Mutating an antibody against a GIY-YIG domain-containing protein

The target is a GIY-YIG domain-containing protein from the Patescibacteria group.

Target sequence (residues cited without a prefix): MYFVYMIKNDFDKLYVGITEDLKNRLFYHNSKMGAEFTKGKAKFSMVFSEEYDTLMEARKREIQIKKWRRDKKEKLIDLYNKNISTKLSKHVDE

Starting antibody Fv (heavy chain H: and light chain L:, each numbered sequentially): VH: EVQLQQSGAELVKPGASVKISCKASGYIFTFFSMNWVKQSRGKSLEWIGYINPYSGSTNYNQRFKGKATLTVDKSSSTAYIQLNSLTSEDSAVYYCARVADPLSFAMAYWGQGTSVTVSS VL: DIVMTQTTSSLSASLGDRVTISCRASQDVFDYLNWYQQKPDGTVKLLLYYTSKLHSGVPSRFSGSGSGTDYSLTISNLEPEDIATYYCQQTFETPFTFGGGTKLEIK

The two are predicted to dock like this:
């Protein structure tokens, strides 16, 4: 079981990745930040995830998402927050 | 400094089981998957599988399902491989190897290897 | 399973030479291709990952290139410590398969 995920902080930094465990992965990302950078605004939160059975499927999706402009990534996050399917291309406008 | 220290060489009879340990130090054990790799004499490296030390979940090469069992002990930062029903084809050097970072499956840190010899 | 092929099993070269070791995948691995060095004593080290990214502490005389199914490792200015066997590996999909290895000897 693999997740394609996005994390964001209050400085508007956005990272895309793959993990088998969203909670442990978020903890890893935040443990890499120094105390100065984790003054609340630098701390990352999980803003998107999709579940896949195989690494190949997750990798192809990650590659696709990483190529998108920021506004398209933000549309995907919005669908996720609204609990609307994120895997249908018509919802993201390609 | 990341270090992976494996248990010593094993000489065993056909049909027995063996358990090899891989003691990790120098990093947070639960953040990084641990891989196991087999190398028979004069042969290439063969990926056995990995274990996620956080959850204990595993991914096995189909060729090693039923042969190998991967486990961890979080309290001692130690990963294990158990090999069952040993035959001469299981005679090899077995390595543990940690991924470079959680995003990558490239194996950046390797144990010294553990030789297993199955004598007939 | 994705099959990784290193057609050259053994290669002989002189100190100071530049050598290229080839690796072919049975399908596109999307640059998820790593290179390892195994010394005669069995010690294994990561050289390159994601085709061309140099692992920390690896000399810059090691370089990687390729895409799709065809990848290569280049070693410039061969030194005596480069006597080793070199393995490619794909990490695009499980099982993470290795090539058969290329043994480099200094003549």
């Amino acid at each position: 079981m693999y997740f394609v995920y996005m994390i964001k902080n209050d400085f508007d930094k956005l990272y895309v990745g793959i993990t088998e465990d969203l909670k442990n992965r978020l903890f890893y990302h935040n443990s890499k930040m120094g105390a100065e950078f984790t003054k609340g605004k630098a701390k990352f939160s999980m803003v998107f995830s999709e579940e896949y059975d195989t690494l190949m499927e997750a990798r192809k999706r990650e590659i696709q998402i990483k190529k998108w402009r920021r506004d398209k990534k933000e549309k995907l996050i919005d669908l996720y927050n609204k609990n609307i399917s994120t895997k249908l291309s018509k919802h993201v406008d390609e | 400094e990341v270090q992976l220290q494996q248990s010593g060489a094993e000489l065993v009879k056909p049909g027995a089981s063996v358990k090899i340990s891989c003691k990790a130090s120098g990093y947070i054990f639960t953040f990084f998957s641990m891989n196991w790799v087999k190398q028979s004499r004069g042969k290439s490296l063969e990926w056995i599988g990995y274990i996620n030390p956080y959850s204990g979940s595993t991914n096995y090469n189909q060729r090693f399902k039923g042969k190998a069992t991967l486990t961890v002990d979080k309290s001692s930062s130690t990963a294990y491989i158990q090999l069952n029903s040993l035959t001469s084809e299981d005679s090899a050097v077995y390595y543990c190897a940690r991924v470079a970072d959680p995003l990558s499956f490239a194996m950046a840190y390797w144990g010294q290897g553990t030789s297993v010899t199955v004598s007939s | 399973d994705i099959v990784m092929t290193q057609t050259t099993s053994s290669l002989s070269a002189s100190l100071g030479d530049r050598v290229t070791i080839s690796c072919r995948a049975s399908q596109d691995v999307f640059d998820y291709l790593n290179w390892y060095q195994q010394k005669p004593d069995g010690t294994v080290k990561l050289l390159l990952y994601y085709t061309s990214k140099l692992h920390s502490g690896v000399p810059s005389r090691f370089s990687g290139s390729g895409s799709g199914t065809d990848y290569s490792l280049t070693i410039s200015n061969l030194e005596p410590e480069d006597i080793a066997t070199y393995y490619c590996q794909q990490t695009f999909e499980t099982p993470f398969t290795f090539g058969g290895g290329t043994k480099l000897e200094i003549k």

All structures and binding effects here are predicted by computation rather than measured in a laboratory.

Problem 1. The starting antibody is the first working design. What does L:Y32→R, in CDR-L1, do to it?

Solution. The mutation is predicted to diminish binding. The tyrosine rests against R59. Arginine forms a salt bridge with E62 but brings positive charge close to R59 and K66, and that repulsion probably outweighs the gain. H:F105 also loses contact with L55, and L:F92 with K60.

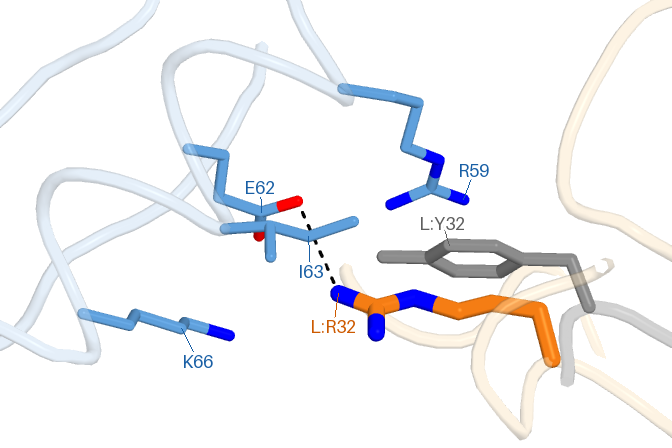
L:Y32→R beside R59, E62, I63 and K66, with the old side chain gray, the new one orange and target residues blue. Dashes in these pictures mark polar contacts in a single prediction; the text counts only contacts that most of the models share.

Problem 2. How does L:F92→E, in CDR-L3, fare?

Solution. Predicted binding is sharply reduced. The phenylalanine lies against M56, R59 and K60, and its backbone hydrogen-bonds to R59. With glutamate, the antibody cannot be placed reliably on the target. Despite its positive charges, this helix seems to need a broad nonpolar partner here.

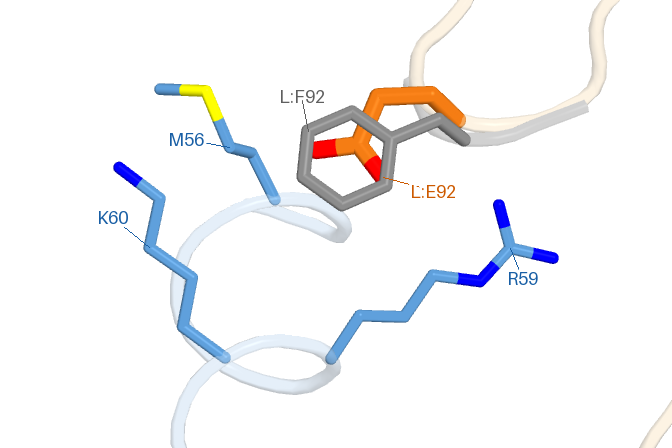
L:F92→E with target residues M56, R59 and K60.

Problem 3. What follows from H:P102→Q, in CDR-H3?

Solution. The modelled interface improves, and the mutation joins the working design. Proline touches R25 and Y28. Glutamine trades Y28 for T19 and hydrogen-bonds to both T19 and the backbone of E20, which proline's ring cannot do. Next door, H:L103 gains contact with I18 and a backbone hydrogen bond to R59, while H:F31 reaches N24. Removing the rigid proline may let the loop settle more closely.

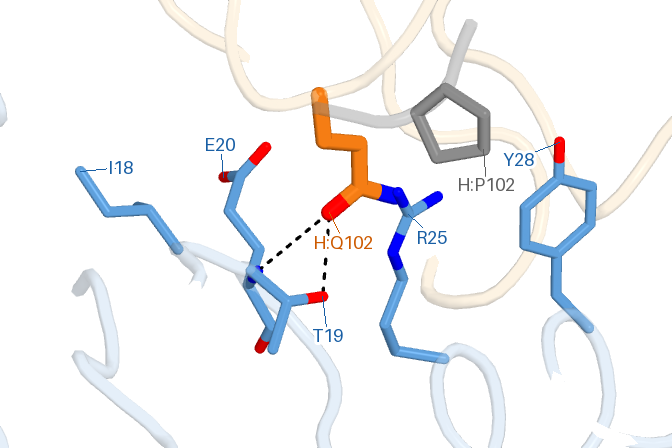
H:P102→Q among I18, T19, E20, R25 and Y28.

Problem 4. How does H:Y54→Q, in CDR-H2, compare with the working design?

Solution. It ranks worse. Tyrosine covers D21 and N24, whereas glutamine keeps only N24, and H:L103 slips off I18. A flat ring appears to cover this polar patch better than a flexible amide.

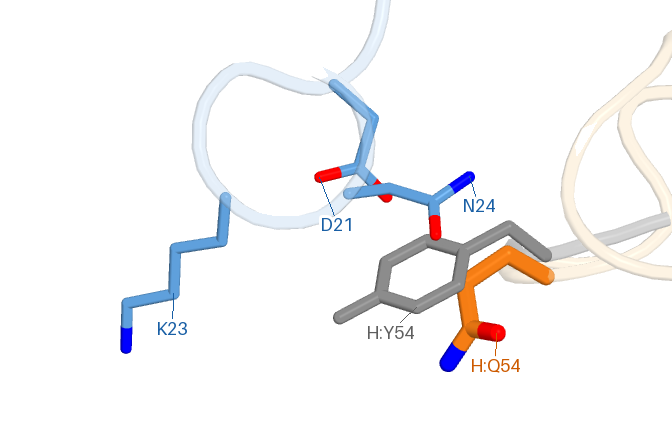
H:Y54→Q near D21, K23 and N24.

Problem 5. Also in CDR-H2, what is the effect of H:N59→D?

Solution. The mutation is predicted to be severely damaging. Both side chains hydrogen-bond to Y2, so the direct contact does not explain it. Elsewhere, the hydrogen bonds from H:Y50 to E20 and from L:Y32 to R59 disappear, and H:F31 leaves N24. The added negative charge may be unwelcome on a face that includes E20.

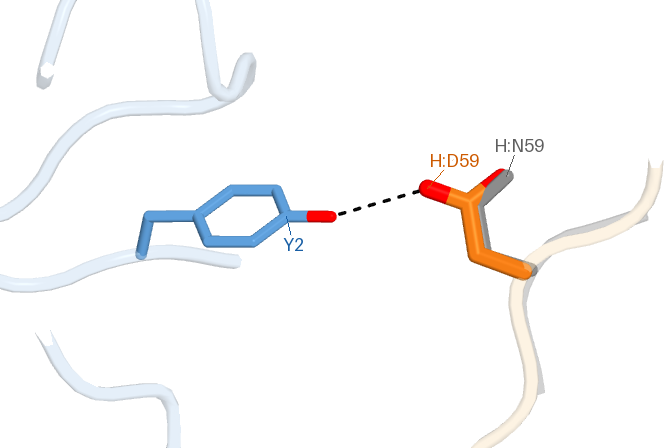
H:N59→D with target residue Y2.

Problem 6. What happens with H:F31→M, in CDR-H1?

Solution. The modelled interface deteriorates. Phenylalanine sits against N24, F27 and Y28 on a target helix. Methionine keeps N24 and Y28 and adds a backbone hydrogen bond to R25, but loses F27. Being hydrophobic is apparently not enough to replace a ring among these aromatic neighbours.

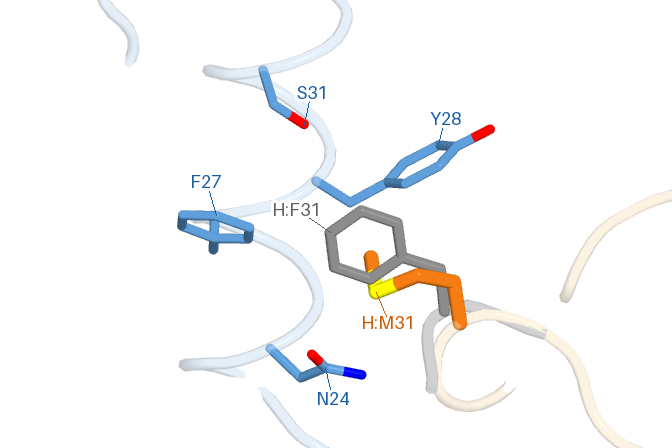
H:F31→M alongside N24, F27, Y28 and S31.

Problem 7. Does L:T94→S, in CDR-L3, change the prediction?

Solution. Yes, predicted binding is reduced. Threonine only grazes Y2, and serine makes no lasting target contact. Although H:L103 gains contact with E62, the neighbouring L:E93 loses L55 and its hydrogen bond to the M56 backbone. Threonine's branched side chain may help hold the loop in shape.

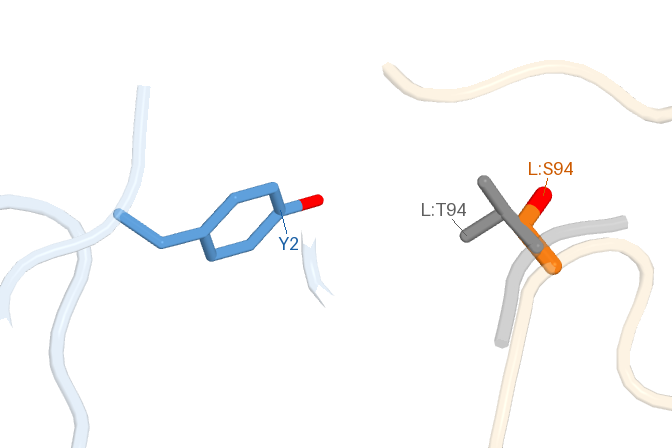
L:T94→S and target residue Y2.

Problem 8. Back in CDR-H1, how does H:F31→Q perform?

Solution. This variant ranks worse than the working design. Glutamine hydrogen-bonds to N24 and still touches Y28 but, like methionine, gives up F27. Together the two variants suggest that aromatic contact is worth more here than an added hydrogen bond.

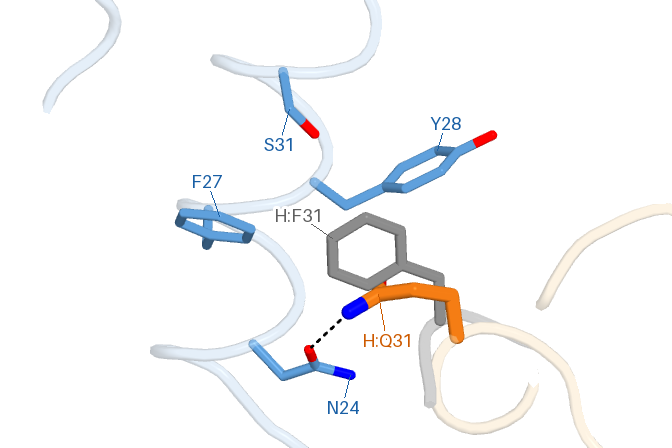
H:F31→Q alongside N24, F27, Y28 and S31.

Problem 9. What does L:E93→D do in CDR-L3?

Solution. Predicted binding is essentially unchanged, so glutamate stays. The shorter aspartate loses L55 but still touches M56 and hydrogen-bonds to its backbone, while H:L103 picks up E62. The interaction with M56 seems to be what matters, and either acid supplies it.

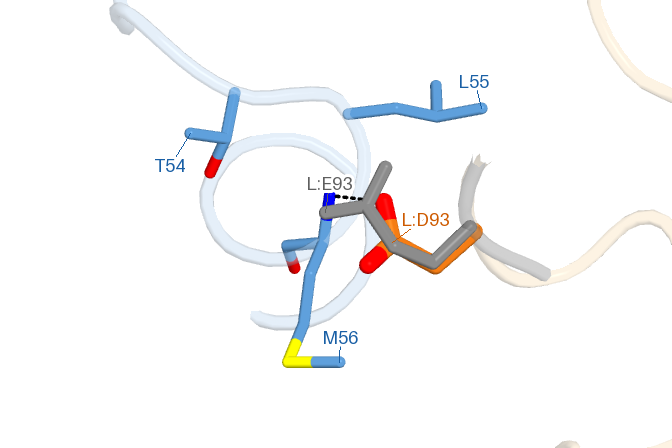
L:E93→D next to T54, L55 and M56.

Problem 10. In CDR-H3, what comes of H:L103→D?

Solution. It is predicted to boost binding and is carried forward. The contacts do not explain why. Aspartate keeps the backbone hydrogen bond to R59, but gives up leucine's contact with I18 and sits near the like-charged E62. H:Q102 also loses its close fit to T19 and its bond to the E20 backbone, and L:E93 leaves L55.

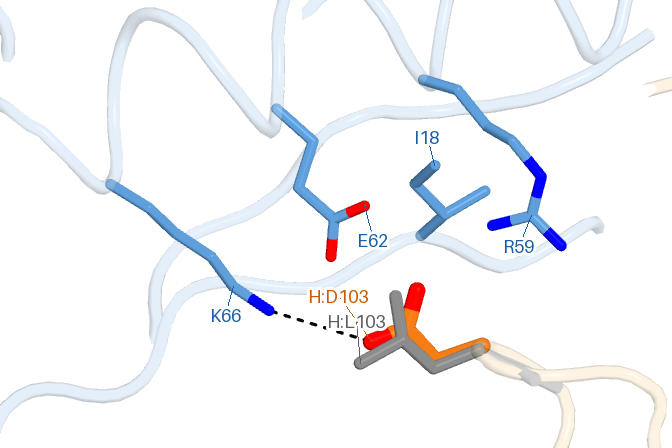
H:L103→D among I18, R59, E62 and K66.

Problem 11. With H:D103 in place, how does L:E93→D fare?

Solution. It is again predicted to be tolerated, with no clear gain, and glutamate is retained. Both acids now make the same contacts, touching M56 and hydrogen-bonding to its backbone, so the difference in length appears unimportant.

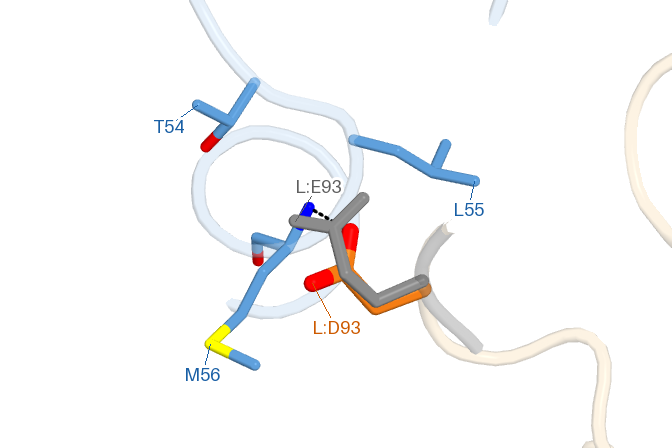
L:E93→D next to T54, L55 and M56.

Problem 12. What is the result of L:Y32→I, in CDR-L1?

Solution. The mutation is predicted to be advantageous and enters the working design. At this stage tyrosine leans on R59 and hydrogen-bonds to R59 and E62. Isoleucine forgoes those bonds and nestles against R59 and I63, while L:F92 loses its backbone bond to R59.

CDR-H3 changes too. H:D103 escapes the like charge of E62, touches I18 and hydrogen-bonds to Y5, and the H:D101 backbone bonds to R25. A smaller, uncharged residue at L:32 may give that loop room to fit better.

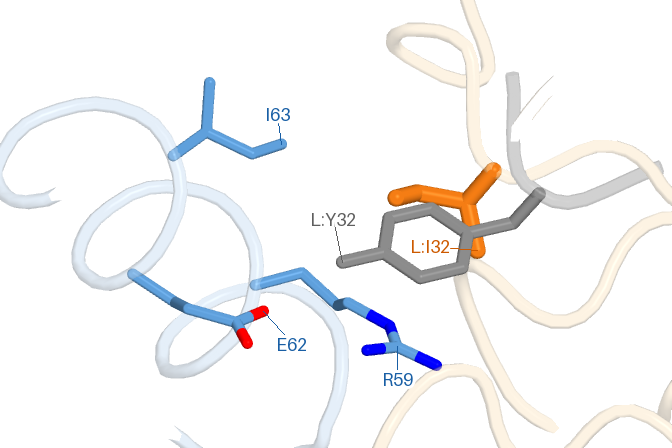
L:Y32→I beside R59, E62 and I63.

Problem 13. How does the design respond to H:D101→I, in CDR-H3?

Solution. The modelled interface deteriorates greatly. Isoleucine touches Y28, but the backbone hydrogen bond to R25 is gone. H:D103 also loses its bond to Y5 and is again close to E62. Aspartate at H:101 probably supports the loop shape that positions H:D103.

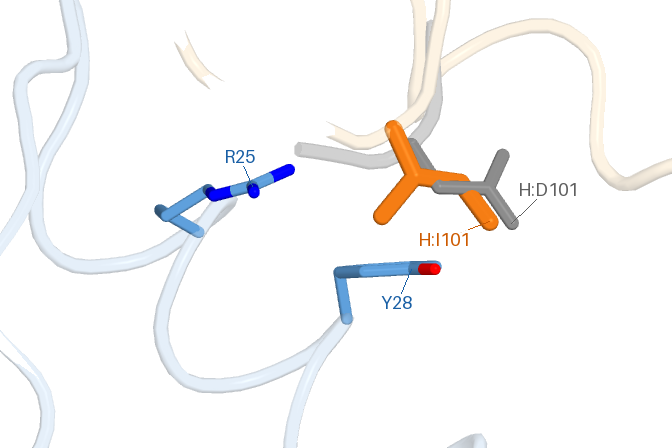
H:D101→I with R25 and Y28.

Problem 14. What does L:I32→V do in CDR-L1?

Solution. It ranks about the same, and isoleucine stays. Valine still meets R59 but no longer reaches I63. This suggests that isoleucine's advantage over tyrosine comes more from its compact, nonpolar shape than from touching I63.

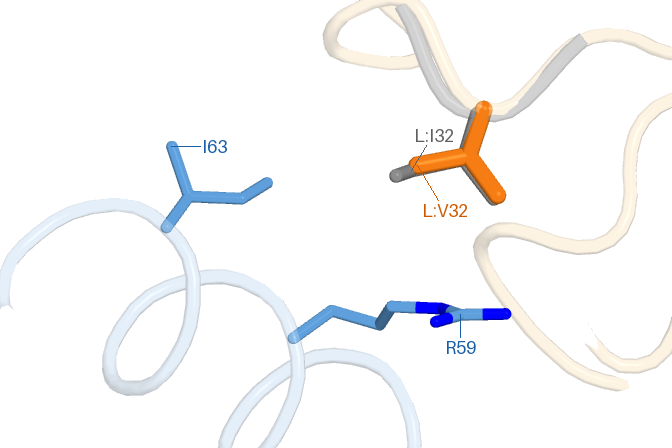
L:I32→V beside R59 and I63.

Problem 15. What happens when H:D103→L restores the original CDR-H3 residue?

Solution. Predicted binding is greatly reduced. In the working design, aspartate now forms a salt bridge with R25, hydrogen-bonds to Y5 and the I18 backbone, and fits against G17 and I18. Leucine touches I18 and E62 and keeps the backbone bond to R59, but cannot make those polar side-chain interactions.

H:D101 also loses its bond to R25. Renewed contacts of H:Q102 with T19 and H:F31 with N24 do not appear to compensate.

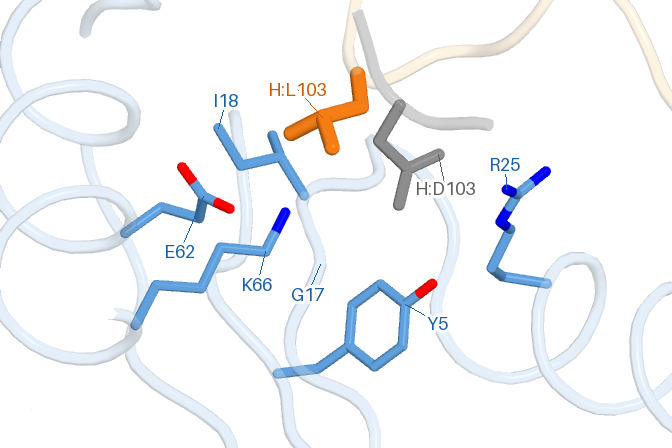
H:D103→L among Y5, G17, I18, R25, E62 and K66.

Problem 16. How does L:F96→H, in CDR-L3, compare?

Solution. Predicted binding is about the same, so phenylalanine is kept. It rests against L55, which histidine only brushes, while H:F105 gains contact with I18. That gain may offset the loss, or the original contact may contribute little.

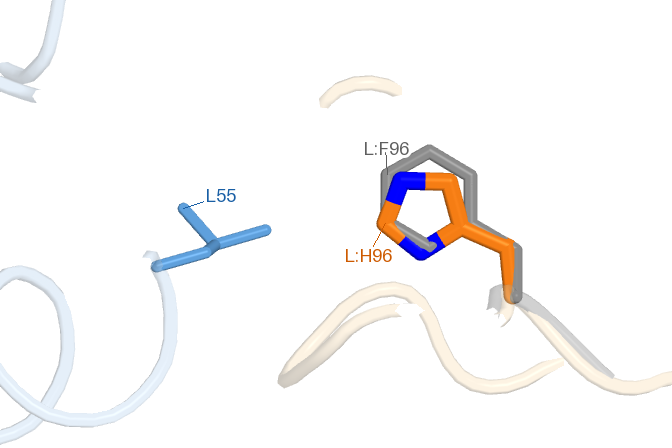
L:F96→H with target residue L55.

The best design overall carries H:P102→Q + H:L103→D + L:Y32→I. It ranks far better than the starting antibody, and its interface is predicted with confidence.

Final sequence: VH: EVQLQQSGAELVKPGASVKISCKASGYIFTFFSMNWVKQSRGKSLEWIGYINPYSGSTNYNQRFKGKATLTVDKSSSTAYIQLNSLTSEDSAVYYCARVADQDSFAMAYWGQGTSVTVSS VL: DIVMTQTTSSLSASLGDRVTISCRASQDVFDILNWYQQKPDGTVKLLLYYTSKLHSGVPSRFSGSGSGTDYSLTISNLEPEDIATYYCQQTFETPFTFGGGTKLEIK

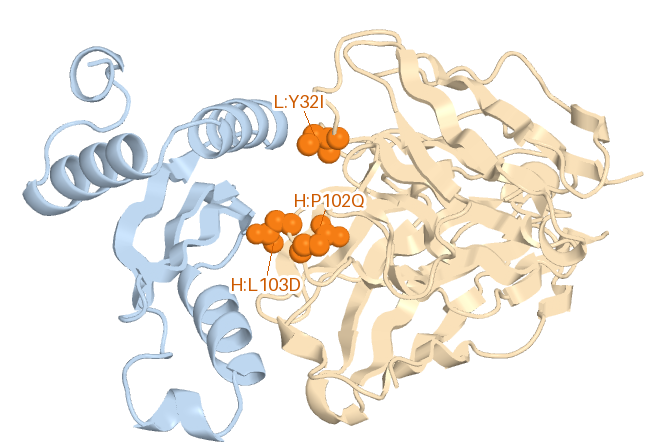
The whole final complex, with the target pale blue, the antibody pale orange and side chains that differ from the start as orange spheres.

For this target, the predictions favor a polar CDR-H3 flanked by aromatic contacts. Aspartate at H:103 engages Y5, I18 and R25, apparently supported by aspartate at H:101. Glutamine is preferred to proline at H:102, although its early hydrogen bonds do not persist. Rings are favored at H:31 against F27 and Y28, at H:54 over D21 and N24, and at L:92 across M56, R59 and K60.

The models also favor a compact nonpolar residue, isoleucine or valine, at L:32 beside R59, a neutral asparagine at H:59 for Y2, and threonine at L:94. Either acid serves at L:93 against the M56 backbone, and L:96 accepts phenylalanine or histidine. The predictions argue against positive charge at L:32, negative charge at L:92 or H:59, flexible replacements for the rings at H:31 and H:54, and hydrophobic replacements for the aspartates at H:101 and H:103.